The target is a hotdog-fold 3-hydroxyacyl-ACP dehydratase from Gammaproteobacteria, possibly one domain of a longer protein. Enzymes of this family remove water from acyl chains during fatty acid synthesis. The binder is a nanobody, a single antibody domain that makes contact mainly through three loops, CDR1 to CDR3. Both chains are numbered sequentially.

Target sequence: MTHADLQQLLPHRNSALWLHSIGDHDENSIRGCCRADCLQQLHEPAPLMLFEAAAQLCAAHGALYAGNTAIKAAHIGKVSGVRLHAPLQPGTELLQLQATRLGHSPHSALYSFDIRQQQQPLLDGQLLVVLSHA

Starting nanobody: QVQLVESGGGLVQPGGSLRLSCVDSRSNSNPPVANWYRQAPGKERELVAALVGGDGTIYADSVKGRFTISRDNAKNTVYLQMRDLKPEDTAVYYCNLLTRESRRSDPWGQGTQVTVSS

Co-folded model of the target and the binder:
């Protein structure tokens, strides 16, 4: 699946909070969790849509590390290179999320992310966060 | 010392409203990310609302349309306005303010109990 195809999979609707928790972070990384069952609210769930939890995690990191200016908002500008490595296993356990900042400017930051289920690779890709300043 | 004080909880009938408040006693803090979590008996703590920057609000599906997170920077206070409360909203509610200095090991506040029952 190409990176452009994922933007077409998202129905246009108000975002829902898919993160369960936000964990440790530093200037170039952040960890978090999401519930494996967050897809159940979707009409045609696909595990690739789990990138939205990573997107929310990266947006939080972007807001935390936006330099010296207060930000108005952090939005996802682009998702690319998303790969699904395994089928999502049934259960209510938490999926482990990790993102690493690869590069940044005052107005944007690029992240790689990965999502694991029981330490097994599930999904990875790249996300661009766009930062609006007040 | 980090000290978050949650308030505004109470006993309310289904369909009622409450507004929770979170104050950081250290003052002058304008955290880039503010969160509300809740923890029901026997369950893990869950994130129910997030405010990213000044305007970026995100809600769990279970509360979307009913809860509103906001802040008043002049009072250094974060709010959670809860409407149309349901028995499943019964929990201790905690705020969480993320900064570059925050850590996973930082202590939680005592929280504020919300009980929704007929």
């Amino acid at each position: 699946m190409t990176h452009a195809d994922l933007q077409q999979l998202l129905p246009h609707r108000n975002s829902a909070l898919w993160l369960h928790s936000i964990g440790d972070h530093d200037e170039n990384s952040i960890r978090g969790c999401c519930r494996a069952d967050c897809l159940q609210q979707l009409h045609e769930p696909a595990p690739l849509m789990l990138f939205e939890a990573a997107a929310q995690l990266c947006a939080a990191h972007g807001a935390l590390y936006a330099g010296n200016t207060a930000i108005k908002a952090a939005h996802i500008g682009k998702v690319s290179g998303v790969r699904l490595h395994a089928p999502l296993q049934p259960g209510t356990e938490l999926l482990q999320l990790q993102a690493t900042r690869l590069g940044h400017s005052p107005h944007s930051a690029l992240y790689s992310f990965d999502i694991r289920q029981q330490q097994q690779p599930l999904l990875d890709g790249q996300l661009l966060v766009v930062l609006s300043h007040a | 010392q980090v000290q978050l004080v949650e308030s505004g909880g109470g006993l309310v009938q289904p369909g009622g409203s409450l507004r929770l408040s979170c104050v950081d006693s250290r003052s002058n803090s304008n955290p880039p990310v503010a969160n509300w979590y809740r923890q029901a008996p026997g369950k893990e703590r869950e994130l129910v609302a997030a405010l990213v920057g000044g305007d970026g609000t995100i809600y769990a599906d279970s509360v979307k349309g009913r809860f509103t997170i906001s802040r008043d920077n002049a009072k250094n206070t974060v709010y959670l306005q809860m409407r149309d409360l349901k028995p499943e909203d019964t929990a201790v509610y905690y705020c969480n303010l993320l900064t570059r200095e925050s850590r996973r090991s930082d202590p939680w506040g005592q929280g504020t109990q919300v009980t929704v029952s007929s």

The site combines a loop (N14 to L19), a strand (H20 to H25), a helix running from Q56 to Y65, and the stretch after it up to K72. It is largely apolar, with charge at D24 and K72. In the starting design, the binder's CDR1 and CDR2 cover the helix and K72, while its CDR3 follows the strand. All structures here are modelled, and every effect on binding comes from a prediction, not from a laboratory test.

Each design below changes the template, meaning the best design so far.

## V52A, I58Q and R104S

If the binder is given V52A, I58Q and R104S, it will likely bind the target better, and it becomes the template. In CDR2, A52 keeps only light contact with the target helix, and Q58 still covers L17 and Q56 while reaching A16. In CDR3, R104 lay against D24; S104 hydrogen-bonds to D24 through both backbone and side chain and also touches G23. A small polar residue probably suits this spot, but the three changes are not separated.

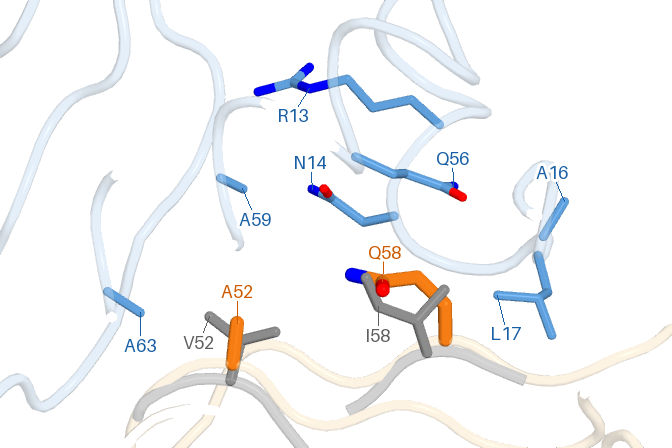
Close-up of V52A and I58Q near target residues L17, Q56, A59 and A63, with the old side chains gray, the new ones orange and the target's residues blue. Each close-up shows one of several predicted models, with close polar atoms joined by dashes; a bond that most other predictions lack is treated as absent in the text.

## T57I and R103N

Once T57I and R103N are introduced, the predicted interaction between binder and target weakens greatly, so the template stands. I57, in CDR2, only grazes N14, and N103, in CDR3, stays as loosely placed near D24 as R103 was. The contacts explain little of so large a drop. One inference is that R103's positive charge helps near the acidic D24.

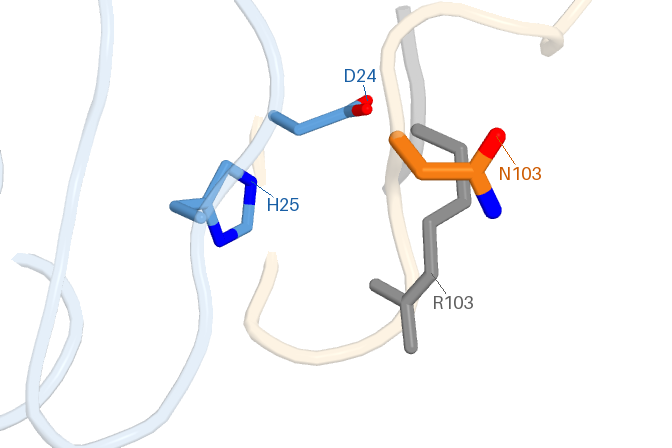
Close-up of R103N, with target residues D24 and H25.

## P32I, V33T and Y59W

For the P32I, V33T and Y59W variant, the interface with the target is expected to bind far worse, and the template is kept. In the template, P32 and V33 of CDR1 rest on the helix at A60, A63 and L64, and Y59 of CDR2 pairs with L17 backbone to backbone. With all three replaced, the model finds no dependable placement, so no single change can be blamed. T33 does bring polarity to an apolar patch, which may contribute.

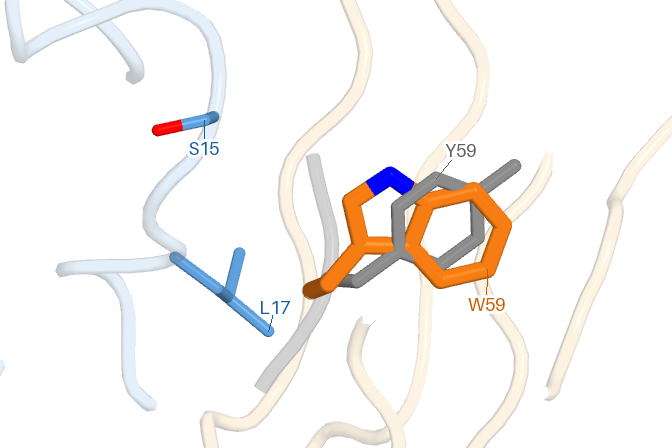
Close-up of Y59W, laid onto the earlier design's pose, with target residues S15 and L17.

## G54R and S104R

Here is the call for G54R and S104R: predicted binding is down, and the template does not change. R54, in CDR2, keeps the backbone bonds to I71 and K72 and lies along K72, but sets one positive charge beside another. That repulsion is a likely cost. In CDR3, R104 gains a salt bridge with D24 in place of the serine's side-chain hydrogen bond, which is not enough to rescue the pair.

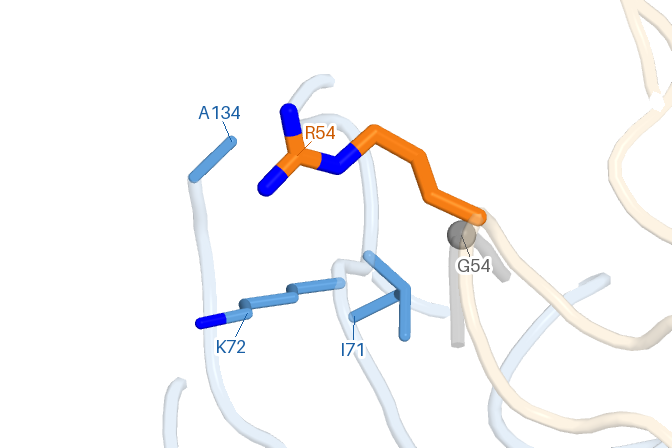
Close-up of G54R, with target residues I71, K72 and A134.

## A50I, G54W and R103Y

If the binder is given A50I, G54W and R103Y, it will likely bind the target much worse, and the template remains in place. A50 sits lightly near L17, G54 bonds to I71 and K72 through its backbone, and R103 lies near D24. The predicted complex loses its definition, leaving no new contacts to read. Bulk at 50 and 54 may crowd the interface, but the changes cannot be told apart.

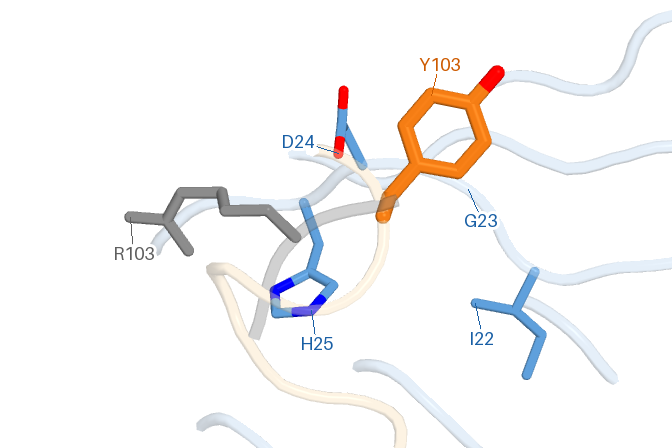
Close-up of R103Y, laid onto the earlier design's pose, with target residues I22, G23, D24 and H25.

## D55S and G56W

Once D55S and G56W are introduced, the modelled interaction weakens greatly, and the template carries on. Both lie in CDR2. S55 keeps the backbone bond to K72 and adds one from its side chain, while W56 covers Q56 and A59 of the target and bonds to the backbone of A74. More contacts thus accompany a poorer prediction. A plausible cost is the loss of D55's negative charge opposite K72.

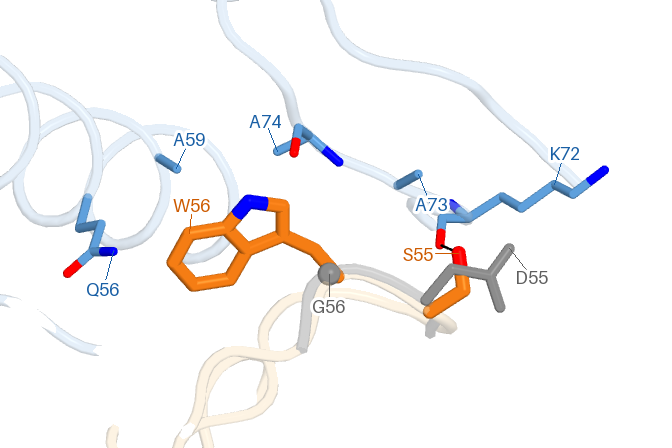
Close-up of D55S and G56W, with target residues Q56, A59, K72, A73 and A74.

## D55T and L98F

For the D55T and L98F variant, the interface is predicted to bind worse, and the template holds. T55 retains the backbone bond to K72 but, like serine, carries no charge. F98, in CDR3, still covers I22, so aromatic bulk gains nothing visible there. Y37 picks up a bond to the backbone of H20, while L47 loses its contact with L19. The missing charge at 55 may again matter, though L98F could share the cost.

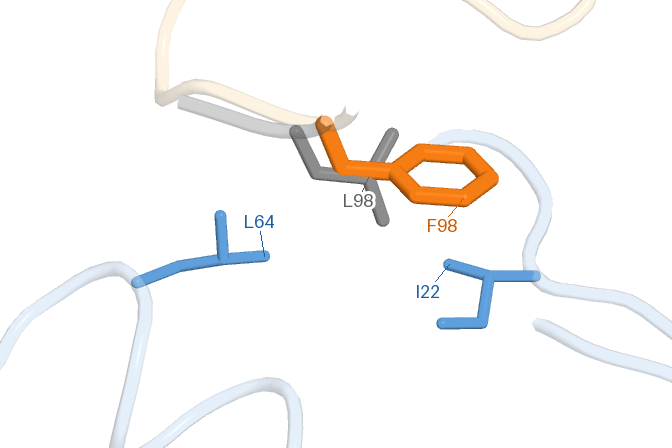
Close-up of L98F, with target residues I22 and L64.

## D55Y, L98E and R103N

Here is the call for D55Y, L98E and R103N: predicted binding is far down, and the template stays. The binder shifts on the target. Y55 gives up the backbone bond to K72 and lies on A59 and A74 instead, and E98 leaves I22 for a slight touch on L64. Putting a charged side chain where leucine met an apolar isoleucine is a probable part of the problem.

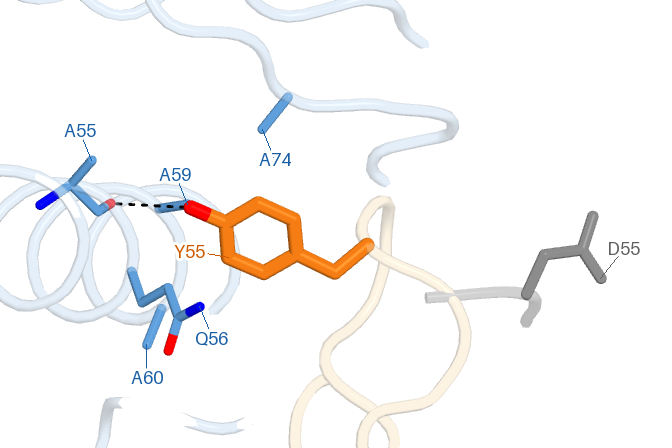
Close-up of D55Y, with the old binder laid onto the new pose and target residues A55, Q56, A59, A60 and A74.

## G53P, G54A and T99N

If the binder is given G53P, G54A and T99N, it will likely bind the target much worse, so the template is retained. The CDR2 backbone now bonds to A74 where G54 had bonded to I71 and K72, and D55 loses its own bond to K72. Proline's rigidity may force this rearrangement. In CDR3, N99 gains a backbone bond to H25, which does not offset the rest.

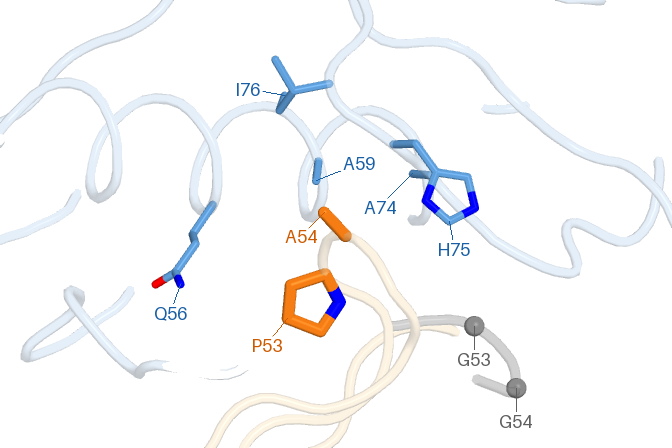
Close-up of G53P and G54A, with the old binder laid onto the new pose and target residues Q56, A59, A74, H75 and I76.

## G53W and Y59R

Once G53W and Y59R are introduced, the predicted interaction weakens greatly, and the template is unchanged. W53 settles on A59 and A60, whereas G53 made only light contacts. R59 keeps the backbone bond to L17. Elsewhere D55 loses its bond to K72, Q58 its contact with Q56, and L47 its contact with L19. Tryptophan's size probably displaces neighboring parts of CDR2, though Y59R may contribute.

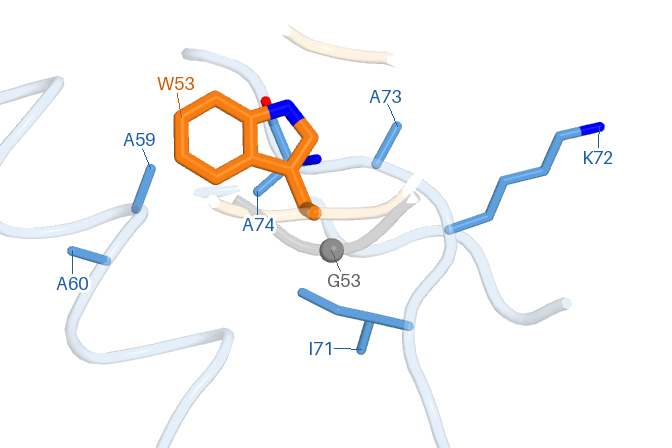
Close-up of G53W, with target residues A59, A60, I71, K72, A73 and A74.

## G53W and R100W

For the G53W and R100W variant, the interface is expected to bind far worse, and the template persists. R100, in CDR3, lies on Y65 and uses its side chain to bond to the backbone of L64. Tryptophan cannot supply arginine's charge or its several hydrogen bonds, a likely loss. The model offers no reliable pose, and G53W is present too, so the blame stays shared.

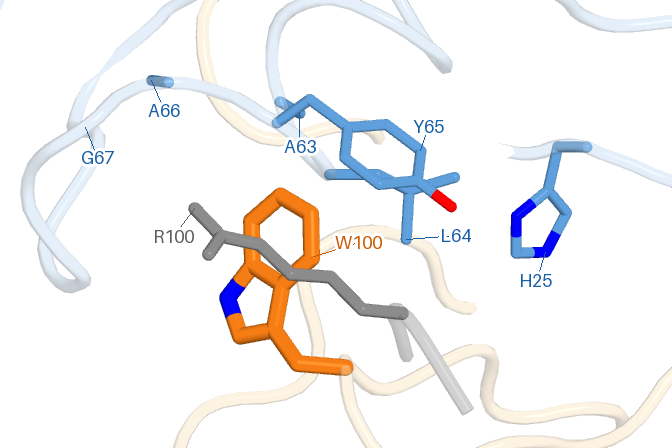
Close-up of R100W, laid onto the earlier design's pose, with target residues H25, A63, L64, Y65, A66 and G67.

## V33A and T99Q

Here is the call for V33A and T99Q: predicted binding is far down, and the template is left as it was. V33 fills space against A60 and L64, and T99 brushes H25 and L64. The binder's position becomes uncertain in the model. Alanine is apolar but smaller, so lost contact area at 33 is a reasonable inference; the share due to Q99 is unknown.

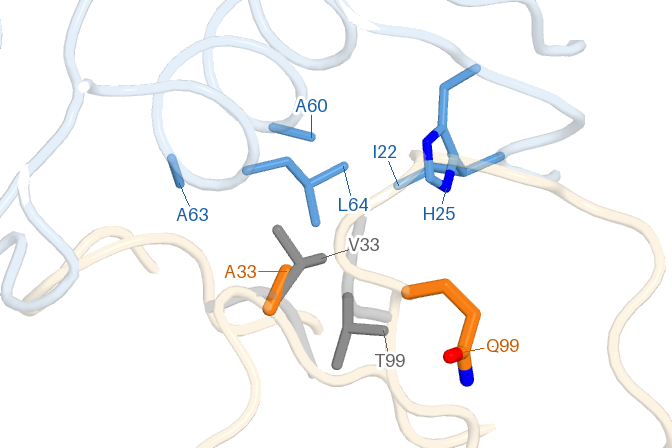
Close-up of V33A and T99Q, laid onto the earlier design's pose, with target residues I22, H25, A60, A63 and L64.

## A52Q, G56L and L98I

If the binder is given A52Q, G56L and L98I, it will likely bind the target worse, and the template survives. Q52 turns from the helix alanines toward L19 and Q56, L56 makes only passing contacts, and I98 keeps I22 while adding L64. The extra contact at 98 does not carry the design. Polar glutamine is perhaps a poor match for the alanine-rich helix.

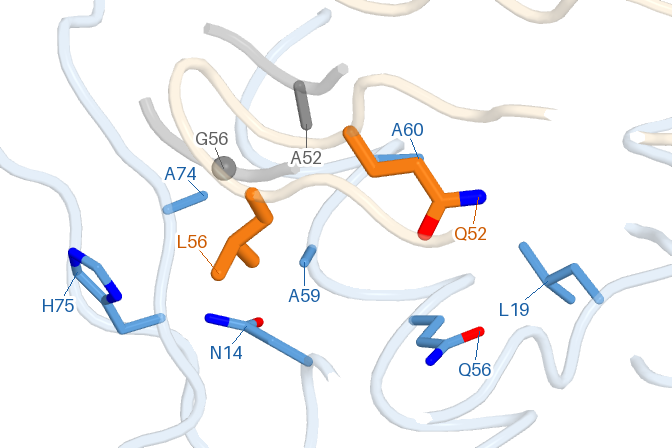
Close-up of A52Q and G56L, with target residues N14, L19, Q56, A59, A60, A74 and H75.

## A52V and G54I

Once A52V and G54I are introduced, the predicted interaction strengthens, and this design becomes the template. V52, the starting residue, returns to light contact with the helix, K72 and A73. I54 keeps the backbone bonds to I71 and K72 and now lays its side chain over both. Apolar contact with I71 is a likely benefit, without the charge that arginine brought, but A52V may share the credit.

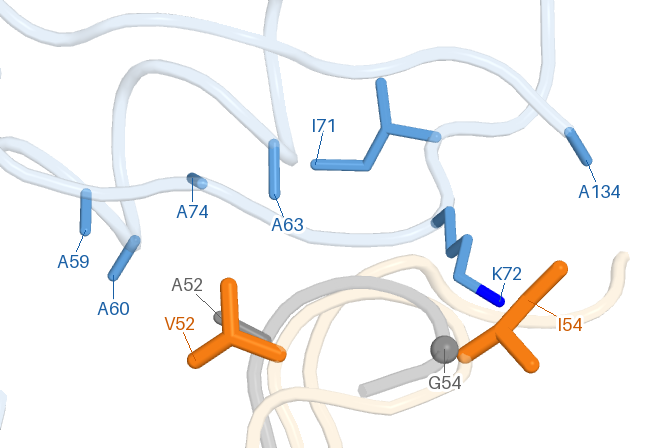
Close-up of A52V and G54I, with target residues A59, A60, A63, I71, K72, A74 and A134.

## T57Y and Q58L

For the T57Y and Q58L variant, the interface is predicted to bind better, and it becomes the template. L58 covers S15 as well as L17 and Q56, while Y57 touches S15 as lightly as T57 did. Nearby, E46 forms a salt bridge with the target's R35. Leucine's apolar side chain probably suits L17, but Y57 is not tested apart from it.

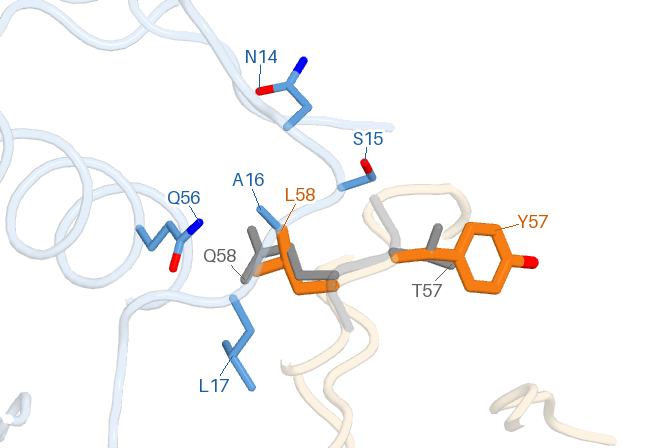
Close-up of T57Y and Q58L, with target residues N14, S15, A16, L17 and Q56.

## D55W and R100I

Here is the call for D55W and R100I: predicted binding is far down, and the template stands. D55 now forms a salt bridge with K72 besides its backbone bond, and R100 bonds to the backbone of L64 and G67 while lying on Y65. Neither replacement can carry those charges, a likely reason the model loses a trustworthy pose. The two losses are not separated.

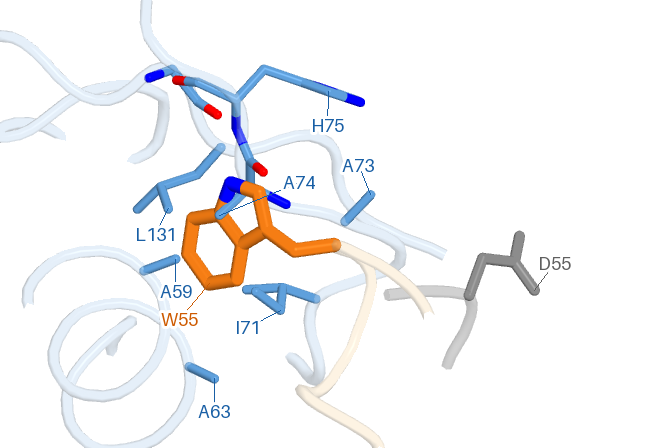
Close-up of D55W, laid onto the earlier design's pose, with target residues A59, A63, I71, A73, A74, H75, V130 and L131.

## L98W, S102R and R103Q

If the binder is given L98W, S102R and R103Q, it will likely bind the target much worse, and the template is not replaced. L98 covers I22, S102 bonds to H25 through backbone and side chain, and R103 sits near D24 and H25. The modelled complex is no longer well defined. Large side chains at 98 and 102 may not fit against the strand, but no one change is isolated.

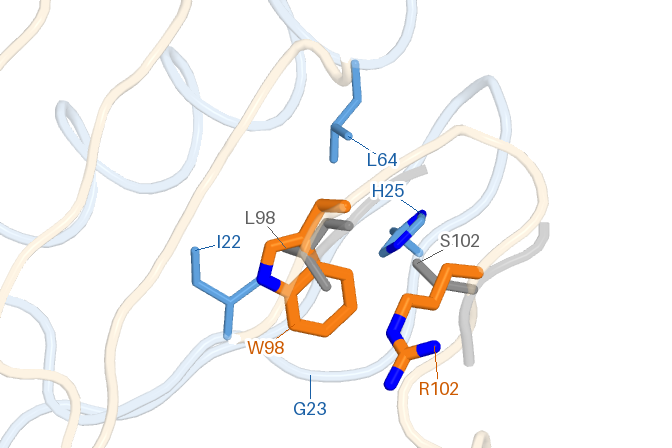
Close-up of L98W and S102R, with target residues I22, G23, H25 and L64.

## The final design

The best design overall is the one reached with T57Y and Q58L. It differs from the start by G54I, T57Y, I58L and R104S, and is predicted to bind far better.

Final nanobody: QVQLVESGGGLVQPGGSLRLSCVDSRSNSNPPVANWYRQAPGKERELVAALVGIDGYLYADSVKGRFTISRDNAKNTVYLQMRDLKPEDTAVYYCNLLTRESRSSDPWGQGTQVTVSS

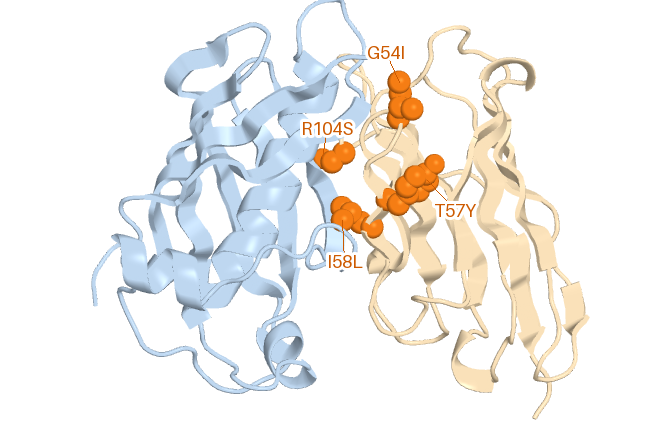
The whole final complex, with the target pale blue, the binder pale orange and the side chains that differ from the start as orange spheres.

## What this target wants from a binder

The predictions favor apolar side chains of moderate size over the target's apolar patches: P32 and V33 on the helix, L98 on I22, and L58 on L17. At 58, glutamine also appeared in an improved design, so the preference for leucine is tentative. At 98, phenylalanine, isoleucine, glutamate and tryptophan all came in poorer designs.

Around K72, they favor aspartate at 55; serine, threonine, tyrosine and tryptophan all accompanied losses. Isoleucine at 54 did well beside it, whereas arginine, tryptophan and alanine there did not. Glycine is the safer choice at 53 and 56, where every larger residue tried came with a loss.

Along the strand and the end of the helix, they favor R100 for Y65 and the nearby backbone, S102 for H25, and S104 for D24. R103 is worth keeping near D24, though its contact is slight.

What to avoid is a positive charge beside K72, a charge facing I22, and bulk that displaces CDR2. New contacts alone are a poor guide, since several weaker designs gained some. Nearly all these changes were tried in combination, so each preference is a lead to test singly.